# Shaping a minibinder against a SUF system Fe-S cluster assembly protein

Target, a bacterial SUF system Fe-S cluster assembly protein: MSDHPISKNDEVERTRSSDEAAPTPAADESPCAQKENVVEPRDIEELKQDVVAVLQTVYDPEIPVNIQELGMIYDVTVSPEQDVLIQMTLTSPACPVAGSLPGEVEMKVAGVQGVRQAKVELVWDPPWTPDMMSEAAKLRLNMF

Starting binder: GGERKEIKKLMKRLAKIKAKRLDAEIYSMKVLKSEKSKDNKWWTFVIFETKKGGKYLYFSLMNIKQAEKLIKKLEQ

Modelled complex:
């Protein structure tokens, strides 16, 4: 992560000793030194696991299957600042939840410890098809 | 097997596309993990660094067909 500023300077904002207290020698060399939300660095594997778990708790309001099993999550990118970008689609372009589901995903992912902020990018290509669902989801929906 | 190699290759290509959208060249890239799910899909996790600095994690749960479709659309 960005050189941690000299740790002595970190005390001002949160008064927490764990924030950026890691012994990094580099001074603040980021081109823009702009930090709106400071989060503790976190092991990338643990962060990934928690993000994946949280996505599995989000359900499409019309289809009782989580959005991961529906195949609505195309990919996830985590920046060095621990910002999370989620590329996802909706099951229908006319879906009435187009305004609410992305916000729910953003809110839940942003609540994961170590995530600075989360954004969803809705993508319509490739379009969602039922083939993107897990086999278990296909069976549940087809056999109801 | 061969499917693991293929999905790793496709996910690396997707990571390069993501870096390109960041207007940055990849400095280094490594597949951390590629694990087959029970649905013939693969959890694949890629770490890459750009010349601008810092490590990105890129991951997805896809089969080969899905990865190919996404690449095709993103490269058009």
């Amino acid at each position: 992560m960005s050189d941690h500023p000299i740790s002595k300077n970190d005390e001002v904002e949160r008064t927490r000793s764990s924030d950026e207290a890691a012994p990094t020698p580099a001074a603040d060399e980021s081109p823009c030194a702009q930090k709106e939300n400071v989060v503790e660095p976190r092991d990338i594997e643990e962060l990934k696991q928690d993000v994946v778990a949280v996505l599995q708790t989000v359900y499409d309001p019309e289809i009782p299957v989580n959005i991961q099993e529906l195949g609505m999550i195309y990919d996830v990118t985590v920046s060095p600042e621990q910002d999370v970008l989620i590329q996802m689609t909706l099951t229908s372009p006319a879906c009435p939840v187009a305004g609410s589901l992305p916000g729910e995903v953003e809110m839940k992912v942003a609540g994961v410890q170590g995530v600075r902020q989360a954004k969803v990018e809705l993508v319509w290509d490739p379009p969602w098809t039922p083939d993107m669902m897990s086999e278990a989801a296909k069976l549940r929906l087809n056999m109801f | 097997g061969g499917e693991r190699k293929e999905i790793k290759k496709l996910m690396k290509r997707l990571a390069k596309i993501k870096a390109k959208r960041l207007d940055a060249e990849i400095y280094s890239m490594k597949v951390l993990k590629s694990e087959k799910s029970k649905d013939n899909k693969w959890w694949t996790f890629v770490i890459f660094e750009t010349k601008k600095g810092g490590k990105y994690l890129y991951f997805s749960l896809m089969n080969i067909k899905q990865a190919e479709k996404l690449i095709k659309k993103l490269e058009q």

All structures and binding effects described here were predicted by computer, and none was measured in a laboratory.

## The binder's third and first strands

The first candidate put lysine in place of Gly54, on the binder's third strand, and gave a predicted gain. Glycine had only grazed the target's Pro80, whereas lysine lay against it and formed a salt bridge with Glu81. A long, positively charged side chain probably suited this acidic loop, although the binder's Arg21 lost its links to the target's Gln87 and Glu121. This became the reference, the best design so far, against which subsequent candidates were compared.

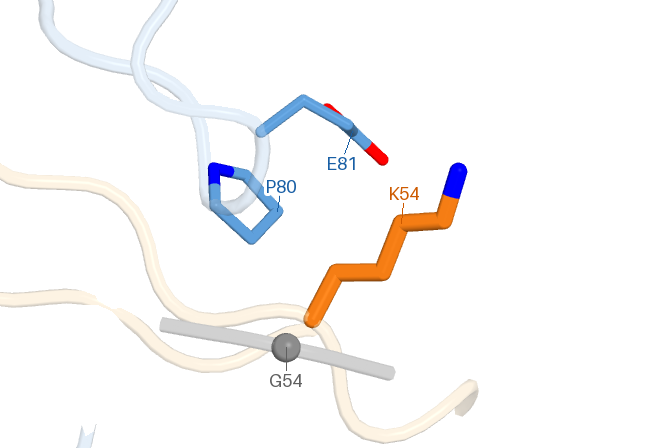
Lysine in place of Gly54 near Pro80 and Glu81, with the old side chain gray, the new one orange and target residues blue. The close-ups each come from a single predicted structure, whose polar contacts are dashed; only those that persist from model to model count as bonds in the text.

Proline in place of the binder's Lys55 was expected to hurt badly. Both residues only brushed the target's Val78, Ser79 and Pro80, but the neighboring Lys54 lost its salt bridge. Proline constrains the backbone and may have distorted the strand.

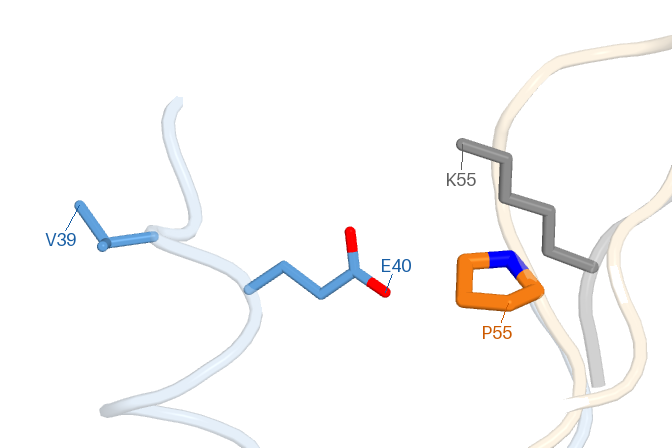
Proline in place of Lys55, with the target's Val39 and Glu40.

On the binder's first strand, lysine in place of Met29 brought a large predicted loss. Methionine had made no consistent contact with the target, yet the candidate could not be placed with confidence. The contacts offered no explanation, though the added charge may have unsettled the binder's fold.

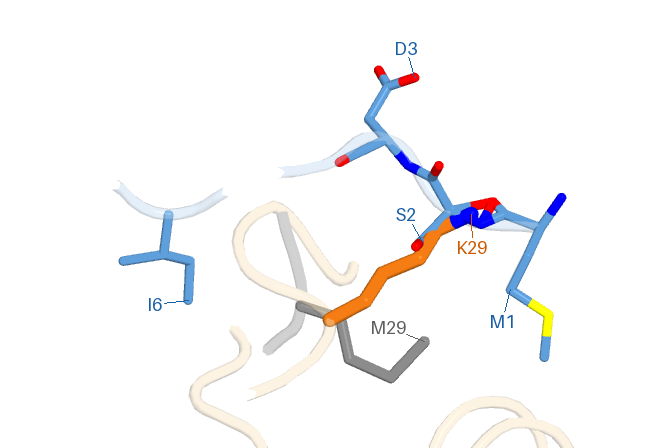
Lysine in place of Met29, overlaid on the reference pose with the target's Met1, Ser2, Asp3 and Ile6.

Isoleucine in place of Tyr27, on the same strand, was expected to hurt greatly. Tyrosine had no lasting target contact either, and again no reliable pose emerged. Any role for its ring was presumably within the binder.

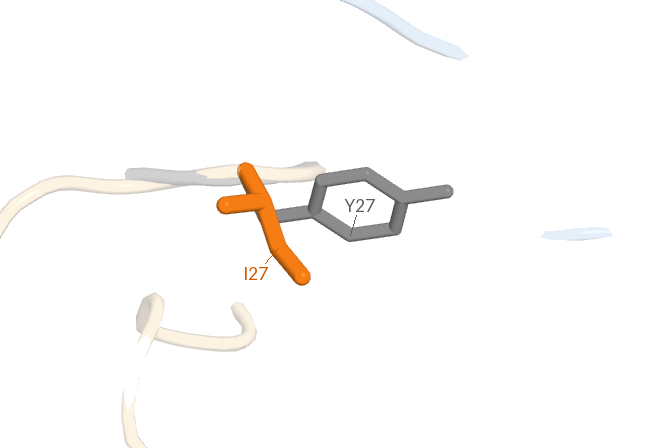
Isoleucine in place of Tyr27, with no target residue near enough to draw.

## The second helix and the far end of the third strand

With isoleucine in place of Lys73, on the binder's second helix, the predicted loss was large. Lysine had rested against the target's Asp125, while isoleucine touched both Asp125 and Pro126, and the binder's Arg21 regained its salt bridge. The added contacts did not account for the result, but a positive charge may be preferable beside an aspartate.

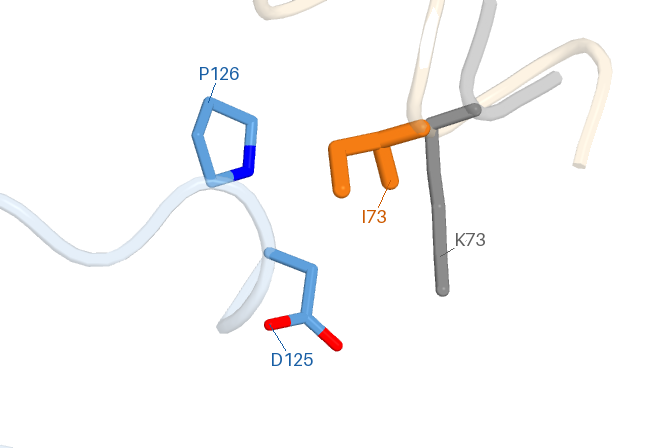
Isoleucine in place of Lys73, beside the target's Asp125 and Pro126.

Tryptophan in place of Leu61, on the binder's third strand, was expected to do substantial harm. Leucine had just reached the target's Gln68, whereas tryptophan met Pro130 and Asp131 in a different binding pose. The bulky ring may not have fitted the original arrangement.

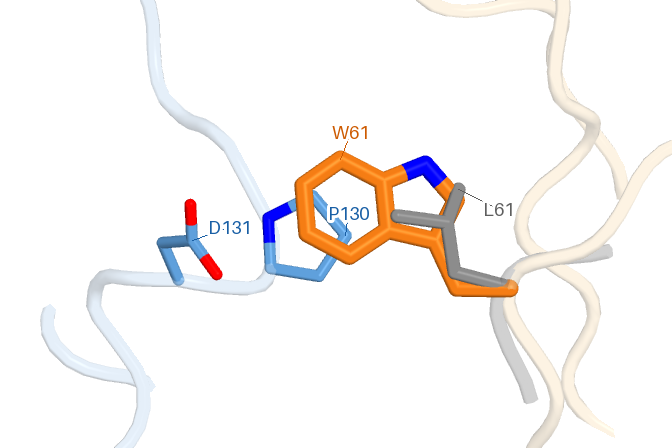
Tryptophan in place of Leu61, with the target's Pro130 and Asp131 in the candidate's pose.

Glutamine in place of Lys9, on the binder's first helix, together with phenylalanine in place of Leu70, on its second, was expected to help. Position 9 had no stable target contact before or after. Leu70 had skimmed the target's Asp75, Asp125 and Pro126, but phenylalanine settled against Tyr74, Asp75, Gln87 and Val123. The binder's Lys18 and Tyr58 also picked up Thr77 and Arg21 recovered its salt bridge, while a few other contacts lapsed. The larger ring plausibly filled this patch better, although neither change was tested alone. Both were carried into the new reference.

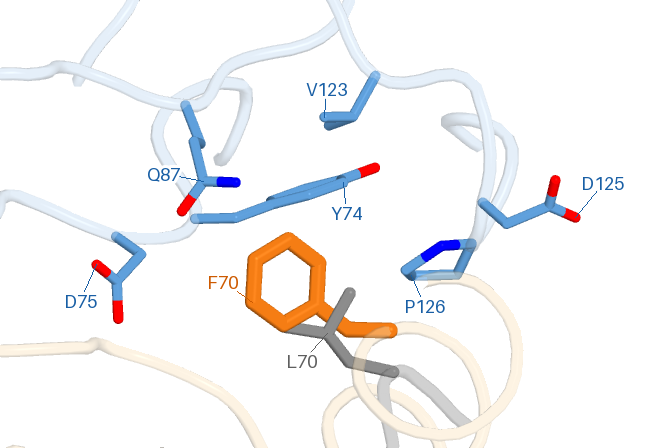
Phenylalanine in place of Leu70, among the target's Tyr74, Asp75, Gln87, Val123, Asp125 and Pro126.

## Facing the target's helix around Lys48

A large predicted loss followed from leucine in place of Lys33, on the binder's first strand. Lysine had formed a salt bridge with the target's Glu45, which an uncharged leucine cannot do. The candidate had no dependable pose, suggesting that this pair helped position the binder.

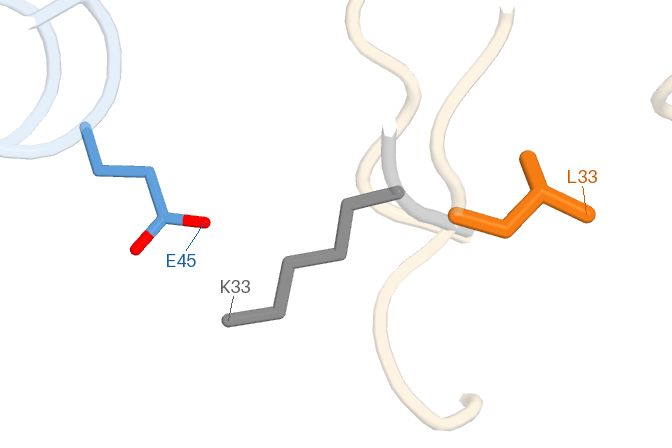
Leucine in place of Lys33, overlaid on the reference pose with the target's Glu45.

Glutamine in place of Phe59, on the binder's third strand, was expected to hurt severely. The ring had nestled among the target's Ile44, Lys48, Val51 and Val76, while its backbone hydrogen-bonded to that of Val76. With glutamine the pose became uncertain, probably because this largely nonpolar pocket needed a broad hydrophobic side chain.

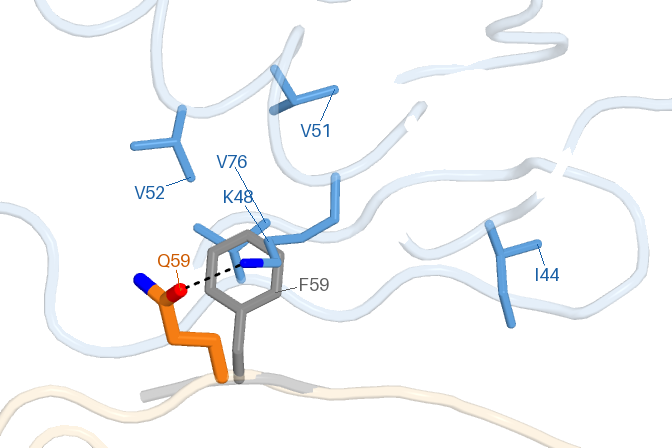
Glutamine in place of Phe59, with the target's Ile44, Lys48, Val51, Val52 and Val76.

Combining glutamine in place of the binder's Lys18 with methionine in place of Phe59 produced a heavy predicted loss. Lys18, on the first helix, had made a salt bridge with the target's Asp75 and hydrogen bonds with Thr77 and Gln87. Glutamine lacks its charge, and methionine, though nonpolar, lacks the ring that had filled the pocket. No trustworthy pose remained, and either change could have been responsible.

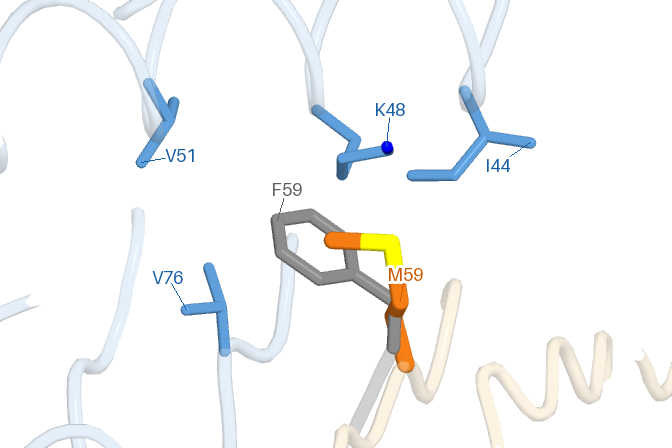
Methionine in place of Phe59, overlaid on the reference pose with the target's Ile44, Lys48, Val51 and Val76.

## Along the paired strands and their flanks

Lysine in place of the binder's Leu32, paired with arginine in place of Lys55, was expected to hurt considerably. Position 32, on the first strand, gave up a faint contact with the target's Ile44, while arginine kept lysine's glancing contacts. The binder's third strand gained some packing, but Lys33 and Arg21 both lost their salt bridges. That may explain the outcome, without showing which change caused it.

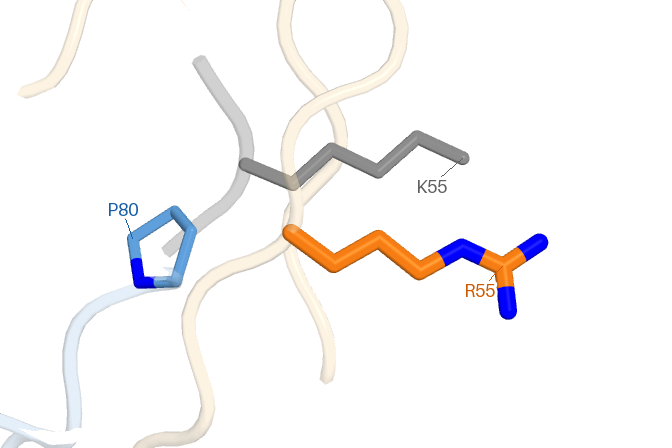
Arginine in place of Lys55, near the target's Pro80.

For histidine in place of Ser60, on the binder's third strand, the prediction was a large loss. Histidine kept serine's hydrogen bond to the target's Asp75 and added one to the backbone of Tyr74. However, the binder's Lys33 lost its salt bridge and Trp43 its contact with the target's Lys48. The larger side chain may have nudged the binder away from that helix.

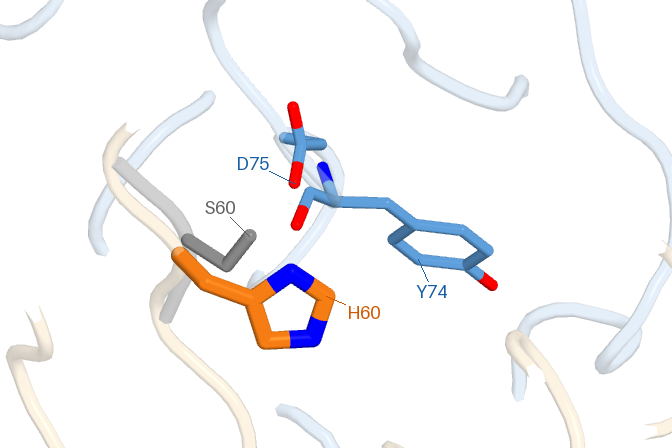
Histidine in place of Ser60, beside the target's Tyr74 and Asp75.

Tyrosine in place of the binder's Leu57 was expected to make little difference. Both residues leaned on the target's Ile44 and made backbone hydrogen bonds with Val78, and contacts elsewhere shifted in both directions. The site seemed to tolerate either side chain, and the reference kept leucine.

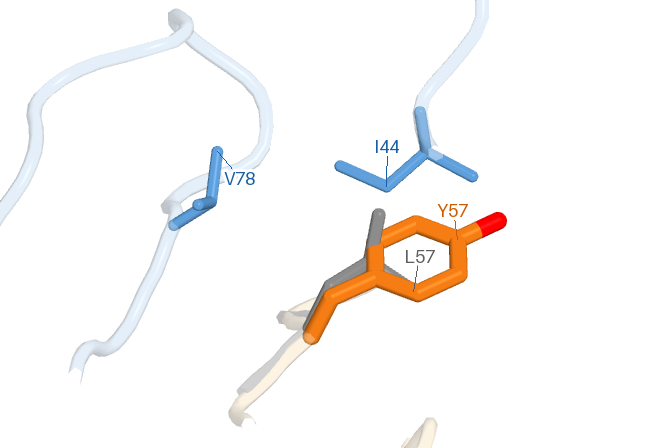
Tyrosine in place of Leu57, with the target's Ile44 and Val78.

On the binder's first helix, tryptophan in place of Leu14 plus valine in place of Arg21 gave a steep predicted loss. Leucine had lightly touched the target's Asp75, and arginine had formed a salt bridge with Glu121. The candidate could not be positioned reliably, which might reflect added bulk, lost charge or both.

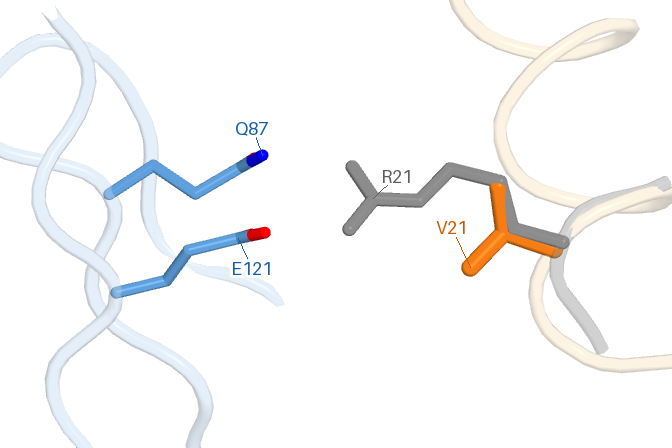
Valine in place of Arg21, overlaid on the reference pose with the target's Gln87 and Glu121.

Isoleucine in place of the binder's Lys55, along with leucine in place of Tyr58, was expected to hurt markedly. Isoleucine pressed more closely on the target's Pro80 than lysine had, but the pose shifted. Where Tyr58 had covered the target's Thr77, leucine met Lys48 and paired with the backbone of Val76, as Phe59 had done. The binder's Tyr56 likewise took up the contacts of Leu57, and Lys33 lost its salt bridge. The strand appeared to have slipped by one residue, though neither change could be singled out.

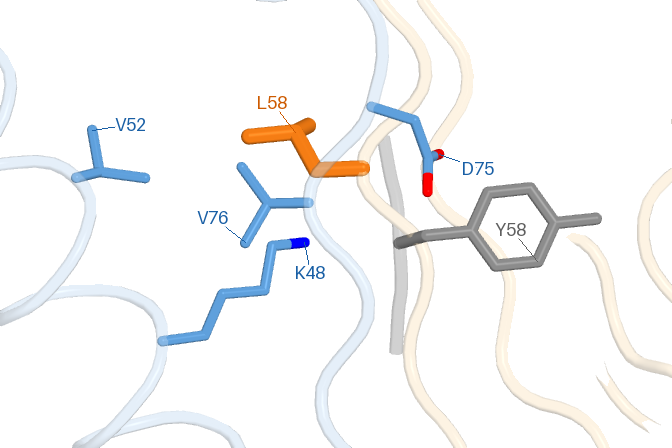
Leucine in place of Tyr58, with the target's Lys48, Val52, Asp75 and Val76 in the candidate's pose.

Arginine in place of the binder's Tyr58 led to a major predicted loss. The ring that had lain on the target's Thr77 was gone, and no convincing pose was found. Together with the leucine candidate, this suggested that an aromatic ring here helped hold the strand in place.

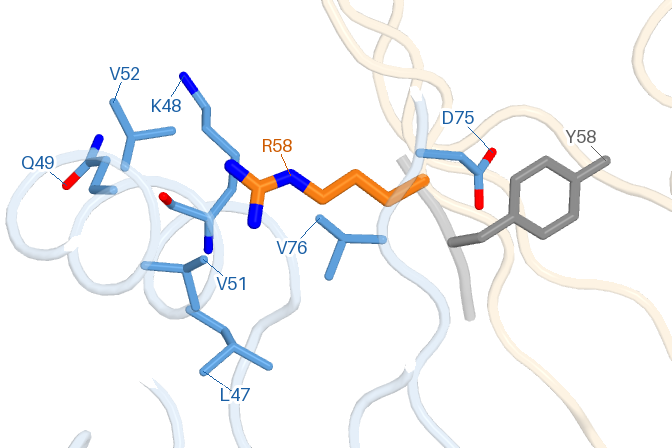
Arginine in place of Tyr58, overlaid on the reference pose with target residues including Lys48, Val52, Asp75 and Val76.

## The whole interface

The best design carried glutamine in place of Lys9, lysine in place of Gly54 and phenylalanine in place of Leu70. Together they gave a large predicted gain over the start, with a confidently modelled interface.

Its sequence: GGERKEIKQLMKRLAKIKAKRLDAEIYSMKVLKSEKSKDNKWWTFVIFETKKGKKYLYFSLMNIKQAEKFIKKLEQ

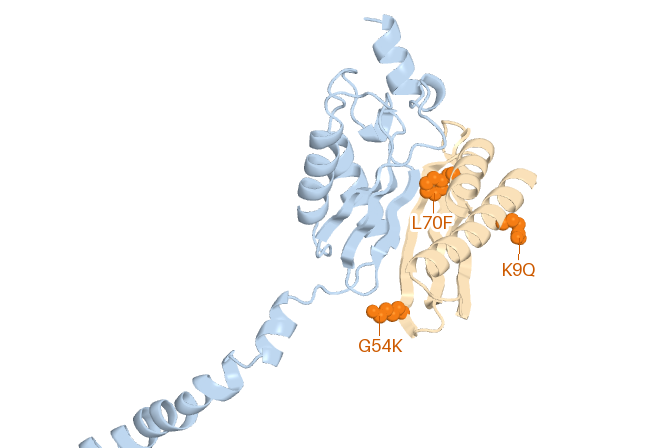
The final complex, with the target pale blue, the binder pale orange and side chains that differ from the start as orange spheres.

The predictions favored a binder strand paired with the target's Val76 and Val78 through the backbones of Phe59 and Leu57. Along it, they preferred phenylalanine in the pocket at 59, tyrosine over Thr77 at 58 and a small polar residue at 60, while 57 accepted leucine or tyrosine. The binder's Trp43 and Phe45, never varied, covered the adjoining target helix, and the best design placed the ring of Phe70 against the target's Tyr74 and Val123.

Around this core, the predictions favored positive side chains facing the target's acidic residues: Lys54 by Glu81, Lys33 by Glu45, Lys73 by Asp125 and, on less direct evidence, Lys18 by Asp75 and Arg21 by Glu121. They argued against removing those charges, replacing the rings at 58 and 59, adding bulk at 60 or 61, or putting proline at 55. They also favored keeping the binder's Tyr27 and Met29, even though neither steadily touched the target.